Editing a nanobody against a Treponema P-II protein

The binder covers a surface of loops and neighbouring helix residues on a Treponema protein of the nitrogen regulatory P-II family. All structures and binding outcomes here are computed, not measured.

Target sequence: MYRIEIISNKSVEEEITGALEENLPHILYTTVPLVYGRGGADRKLGTTTWPETNFVLISYIEDSELPVAKAVIASVKKKFKSEGIKMFAVRAEEL

Starting nanobody: QLQLVESGGGLVQAGGSLRLSCTASGSSVEMGWFRQGPGKEREFVASIWVGDGVTYYVDSVKGRFTISRDNAKNTLYLQMNSLKSEDTAVYYCAAKAFRGGVLIEHWGKGTRVTVSS

Backbone model:
Amino acid sequence: MYRIEIISNKSVEEEITGALEENLPHILYTTVPLVYGRGGADRKLGTTTWPETNFVLISYIEDSELPVAKAVIASVKKKFKSEGIKMFAVRAEEL
Amino acid sequence: QLQLVESGGGLVQAGGSLRLSCTASGSSVEMGWFRQGPGKEREFVASIWVGDGVTYYVDSVKGRFTISRDNAKNTLYLQMNSLKSEDTAVYYCAAKAFRGGVLIEHWGKGTRVTVSS
């Protein structure tokens, strides 16, 4: 199995969770709010006067689900070009 | 294209209350209030997420100011209680909205609040 981690601005949170649920109907996830992250170029795009609100989504998925999750996030990235969305996956084992 | 129109500013005595309103002509993902005092930079006051109603406040207004939104009227409010002379500023309504997948900030013209001692 994989632990997937999605780091993104809260502005697209509902789009991400909605798209994951639609394409992986049994997905279980937890979100962790991140206030004031240090990001790359997206942090420099003029939101410095608002409190920056990011989140981390964490989910444990089966190996067969990873290609679907990757495709979902790629689609969201195309739709919301100005938002910095990062996805990571690491091998995981439930003990 | 998103238009933001503030109202409700005025002169009020210290310790008094005032309610600001902002009517939006379209949808957004986040709305907020900013203020600019005489000779100062514009500062964040409060924000609200349109989808889930989660709010954030700058520390100097916590417990005194309340941000809220009427979804049916597409109207943002700022209830300001226990006003201090330091709250004297032009208050701006702001909103973040996607246009073609790009998050754009929109600003109102502002409403003046003067707190007399």

Numbering is sequential along each chain, not by an antibody scheme. Each candidate edits the binder and is compared with the baseline, the best design so far.

Binder Lys96 rests against target Trp50. Is the K96R candidate better, worse or tied?

Prediction: Worse. No reliable pose emerges, so contacts cannot explain why arginine falls short despite keeping the charge.

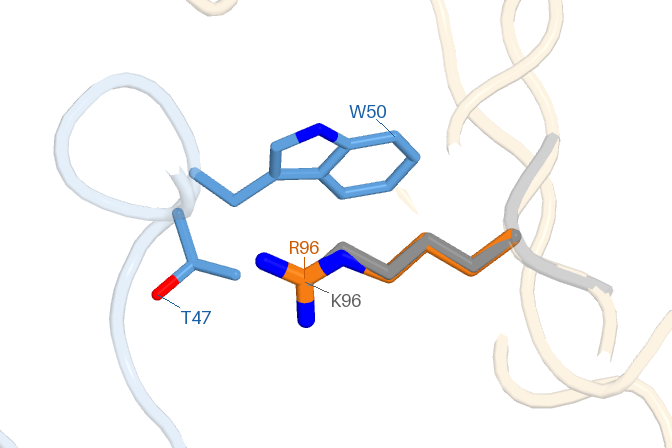
K96R overlaid on the earlier pose, with the old side chain gray, the new one orange, and target Thr47 and Trp50 blue. The close-ups each come from a single predicted structure, whose polar contacts are dashed; some don't hold up in repeat predictions, and the text doesn't count them.

Binder Trp49 lies against target Lys10, Ser11 and Thr53. Does W49S help or harm binding?

Prediction: It harms binding. The binder's placement becomes uncertain, but little serine probably cannot replace the packing of a broad ring.

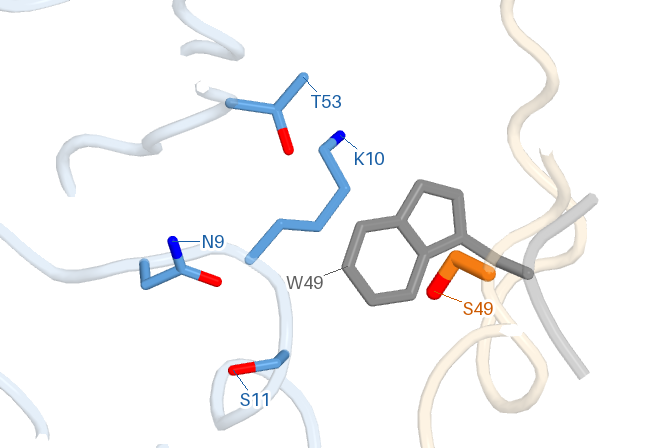
W49S beside target Asn9, Lys10, Ser11 and Thr53.

Would W49D, replacing that same tryptophan with aspartate, destabilise the complex?

Prediction: Yes, probably severely. There is no dependable pose, though burying a charge may add to the cost of losing the ring.

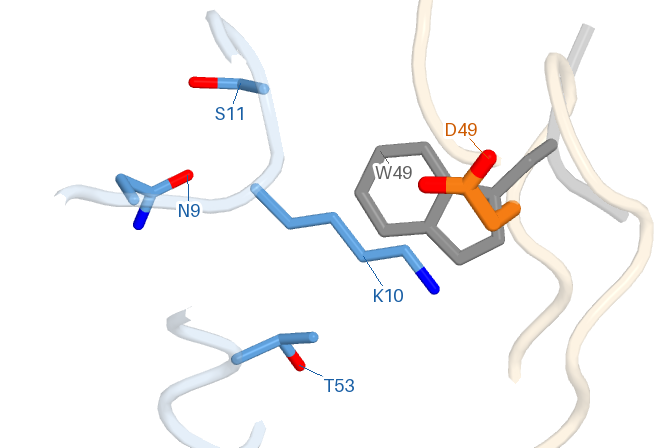
W49D beside target Asn9, Lys10, Ser11 and Thr53.

K96D reverses the charge of the binder lysine touching target Trp50. Does it weaken the interaction?

Prediction: Yes, greatly. The binder cannot be placed confidently. Aspartate plausibly lacks both the reach and the positive charge that suit an aromatic face.

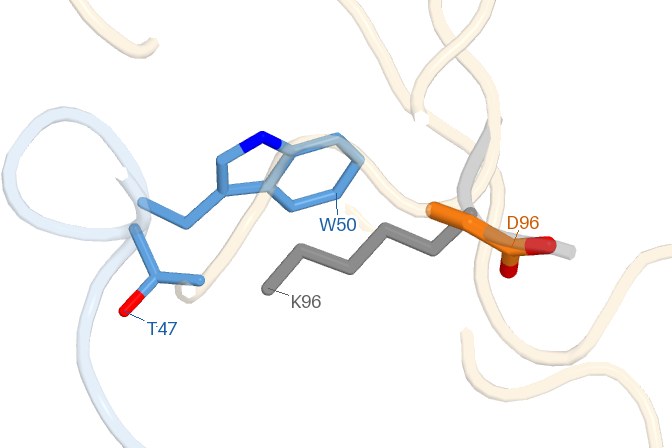
K96D overlaid on the earlier pose, near target Thr47 and Trp50.

Binder Gly51 only grazes target Glu14. Does the G51Y candidate outperform the baseline?

Prediction: It does, and becomes the baseline. The pose shifts, and tyrosine lies against target Glu13 and Glu14 while hydrogen bonding to Thr17. Reaching this helix, which glycine hardly can, likely explains the gain.

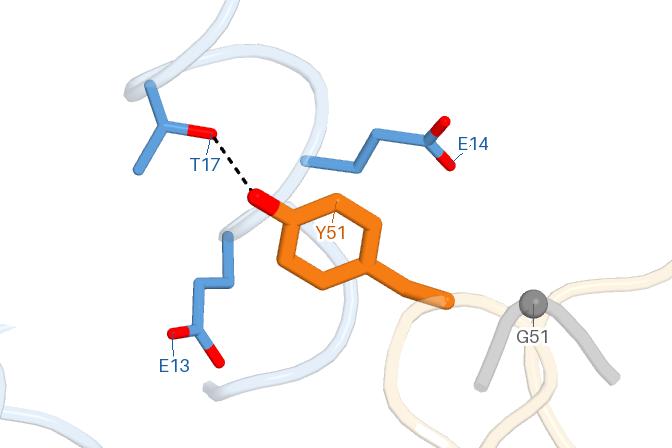
G51Y with target Glu13, Glu14 and Thr17.

Binder Tyr51 now holds that helix, and Val54 touches target Lys10. Is Y51N with V54N better, worse or tied?

Prediction: Worse. Asn51 merely brushes target Glu14, without the Thr17 hydrogen bond, and Asn54 scarcely reaches target Lys10. Lost packing is the likely cause, though neither edit can be singled out.

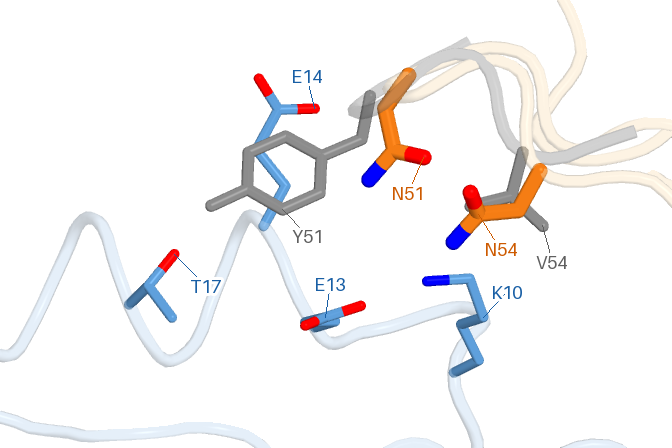
Y51N and V54N with target Lys10, Glu13, Glu14 and Thr17.

Binder Glu30 sits against target Trp50. Does E30F help or harm binding?

Prediction: It harms binding. A rigid ring might crowd the tryptophan, but without a trustworthy pose that remains a guess.

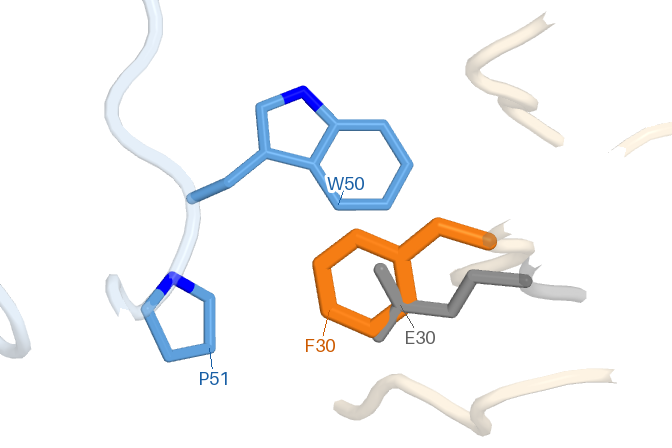
E30F near target Trp50 and Pro51.

Binder Phe98 nestles among target Ser11, Val12, Phe80 and Glu83. Would F98L destabilise the complex?

Prediction: Yes, it likely would. Leucine keeps only Phe80 of those partners, although binder Leu103 picks up target Ser11. The smaller side chain seems unable to bridge the two target loops.

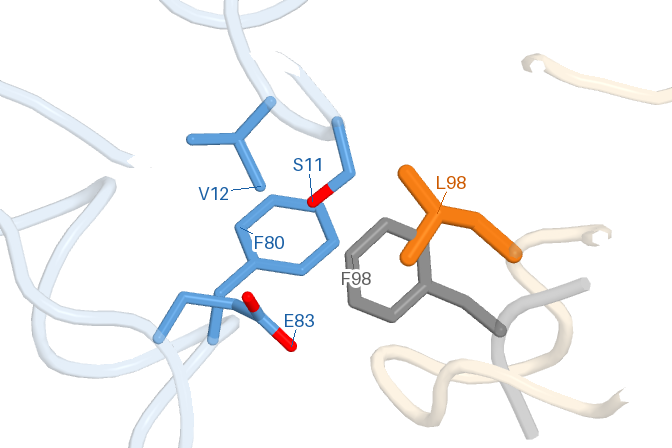
F98L among target Ser11, Val12, Phe80 and Glu83.

Binder Tyr56 leans on target Pro51. Does Y56M weaken the interaction?

Prediction: No, the interaction tightens, and the edit is kept. Methionine retains Pro51 and adds target Leu34 and Tyr36. Its flexible, nonpolar chain probably fits this hydrophobic patch more closely.

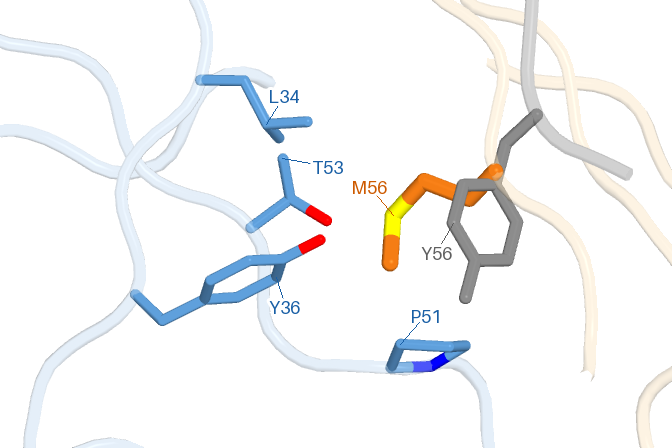
Y56M with target Leu34, Tyr36, Pro51 and Thr53.

In this baseline, binder Trp49 contacts target Lys10 and Ser11. Does a W49D candidate outperform it?

Prediction: No, it falls far behind and has no reliable pose. Any attraction to target Lys10 apparently cannot make up for the missing ring.

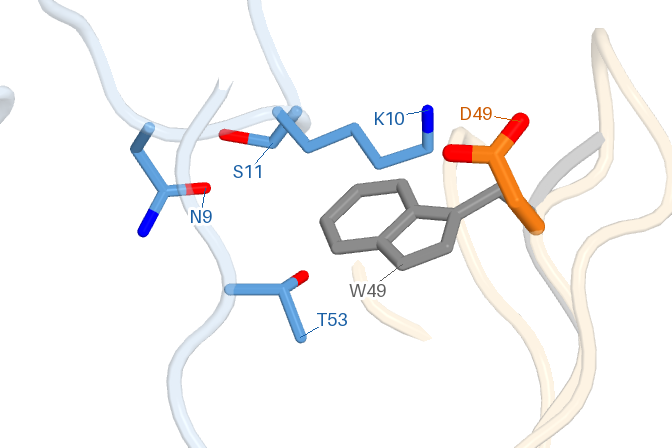
W49D near target Asn9, Lys10, Ser11 and Thr53.

Binder Ala94 touches target Trp50, while binder Phe98 spans target Ser11, Val12, Phe80 and Glu83. Is A94R with F98W better, worse or tied?

Prediction: Far worse. The arrangement of the complex is uncertain. Both edits add bulk where space may be tight, and either could be responsible.

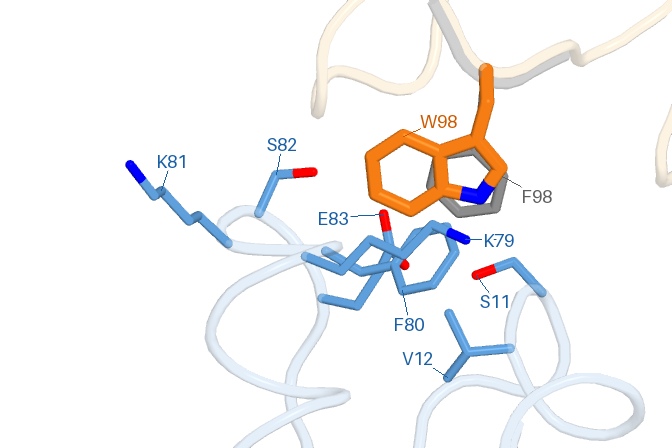
F98W overlaid on the earlier pose, with target Ser11, Val12 and Lys79 through Glu83.

W49F puts a smaller ring where binder Trp49 meets target Lys10 and Ser11. Does it help or harm binding?

Prediction: It helps, and joins the baseline. Phenylalanine contacts target Lys10 and Thr53, while binder Met56 loses target Tyr36. These contacts do not clearly explain the gain, but the serine and aspartate results suggest that the site favors an aromatic ring, with the compact one perhaps fitting better.

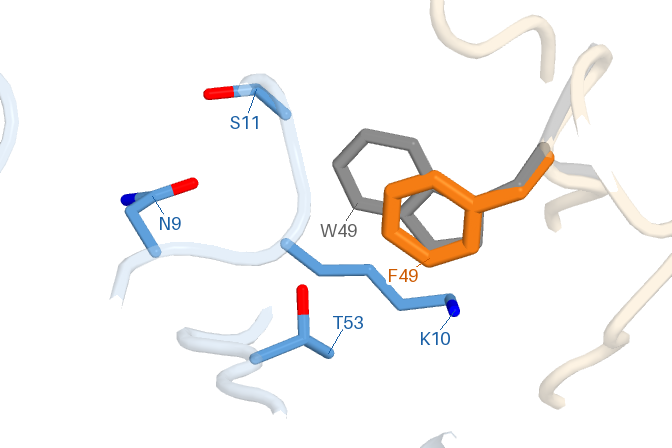
W49F beside target Asn9, Lys10, Ser11 and Thr53.

Binder Ala95 has only glancing contact with target Trp50. Would A95F destabilise the complex?

Prediction: No, stability likely stays about the same, and the edit is not kept. Binder Met56 regains target Tyr36, but Phe95 still hardly meets Trp50, perhaps because it points away.

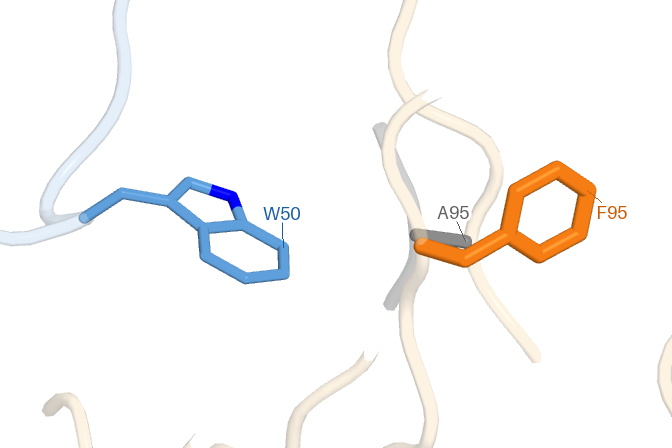
A95F near target Trp50.

Binder Lys96 and Glu105 both press against target Trp50, and Glu105 also hydrogen bonds to it. Does K96R with E105D weaken the interaction?

Prediction: No, it tightens, and both edits carry forward. Arg96 lies against the tryptophan, while Asp105 keeps the hydrogen bond but not the packing. K96R alone fares worse in the starting design, so the shorter acid may make room for arginine. However, the baseline has also changed, and no candidate here isolates E105D.

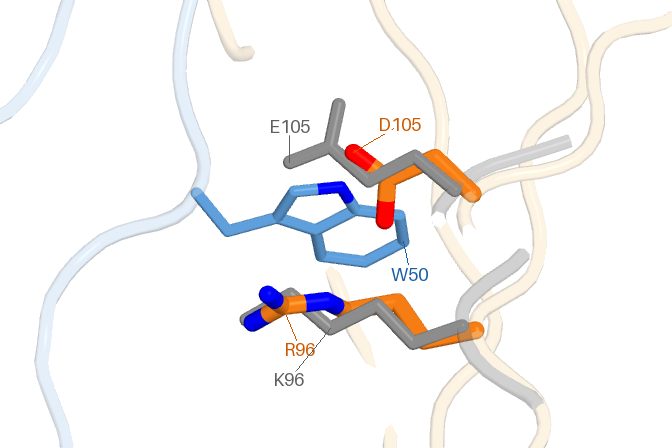
K96R and E105D around target Trp50.

Binder Val29 just skims target Ser11. Does the V29I candidate outperform the baseline?

Prediction: No, it is on par, so valine stays. Isoleucine makes fuller contact with Ser11, but extra carbon against a small polar residue seems to add little.

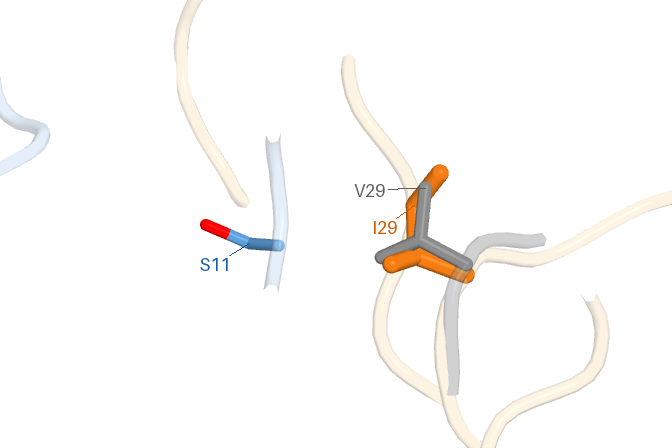
V29I beside target Ser11.

Binder Asp52 forms a salt bridge with target Lys10, close to the like-charged Glu13. Binder Phe98 still meets target Ser11, Val12, Phe80 and Glu83. Is D52N with F98H better, worse or tied?

Prediction: Far worse. Asn52 trades the salt bridge for a hydrogen bond to target Glu13. His98 retains only target Ser11 and Phe80, and binder Leu103 gains contact with Ser11. The losses probably outweigh the relief of repulsion, though each edit's share is unknown.

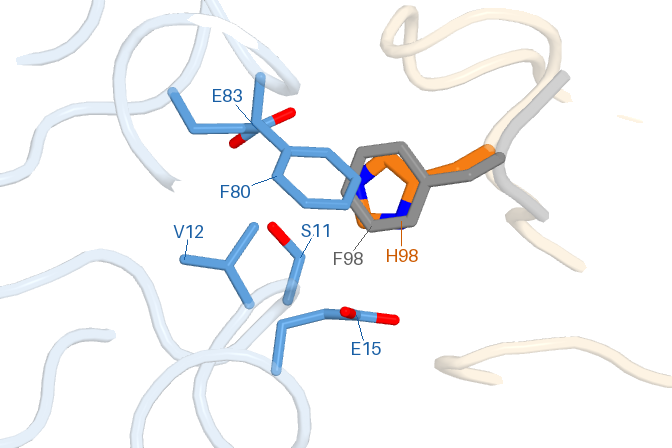
F98H among target Ser11, Val12, Glu15, Phe80 and Glu83.

Binder Leu103 lightly brushes target Ser11, Ser82 and Glu83. Does L103T help or harm binding?

Prediction: It harms binding, so leucine stays. Threonine keeps only a faint touch on Ser11. Such marginal contacts do not readily explain the decline.

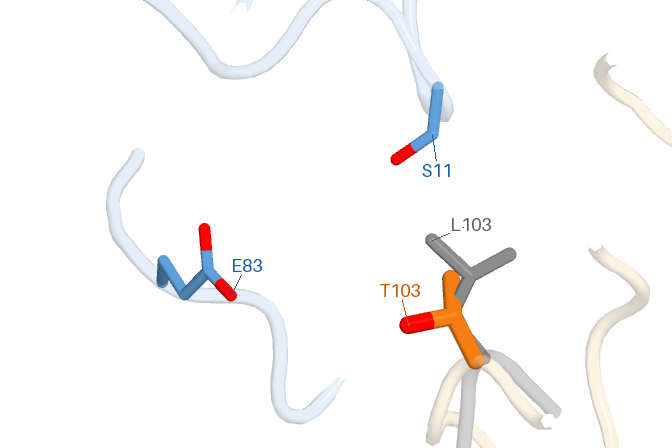
L103T near target Ser11 and Glu83.

The best design overall carries W49F, G51Y, Y56M, K96R and E105D. It is predicted to bind far better than the starting nanobody, with moderate confidence in the modelled interface.

Final sequence: QLQLVESGGGLVQAGGSLRLSCTASGSSVEMGWFRQGPGKEREFVASIFVYDGVTMYVDSVKGRFTISRDNAKNTLYLQMNSLKSEDTAVYYCAARAFRGGVLIDHWGKGTRVTVSS

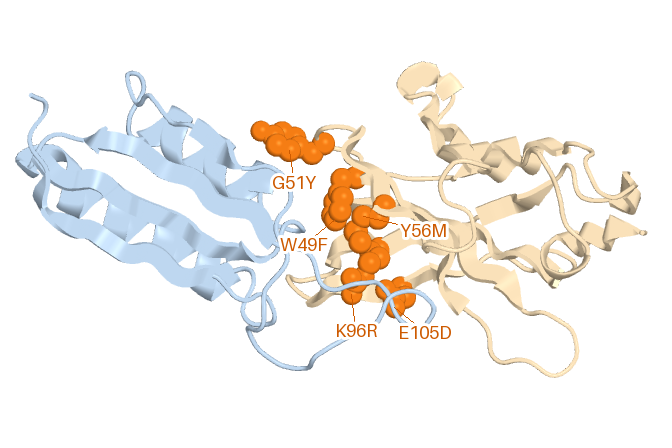
The whole final complex, with the target pale blue, the binder pale orange and side chains that differ from the start as orange spheres.

What does this target want from a binder? The predictions favor surrounding target Trp50 with binder Glu30, Phe34, Ser47 and Ala94, plus a long positive side chain at 96 and a hydrogen-bonding acid at 105, best as arginine paired with aspartate. Beside them, binder Phe44 and a flexible, nonpolar Met56 cover target Pro51, with Met56 also touching Thr53 in the final model.

Around target Lys10, they favor a compact aromatic ring at binder position 49, with nonpolar Val54 and the salt-bridging Asp52 retained. They also favor tyrosine at binder position 51 to reach target Glu13, Glu14 and Thr17, and phenylalanine at 98 to span the target loops bearing Val12 and Phe80.

In the binder, the predictions argue against small polar or acidic residues at 49, aspartate at 96, phenylalanine at 30, leucine at 98 and threonine at 103. They also disfavor, as pairs, asparagines at 51 and 54, extra bulk at 94 and 98, and D52N with F98H. Enlarging position 29 or 95 brings no predicted benefit.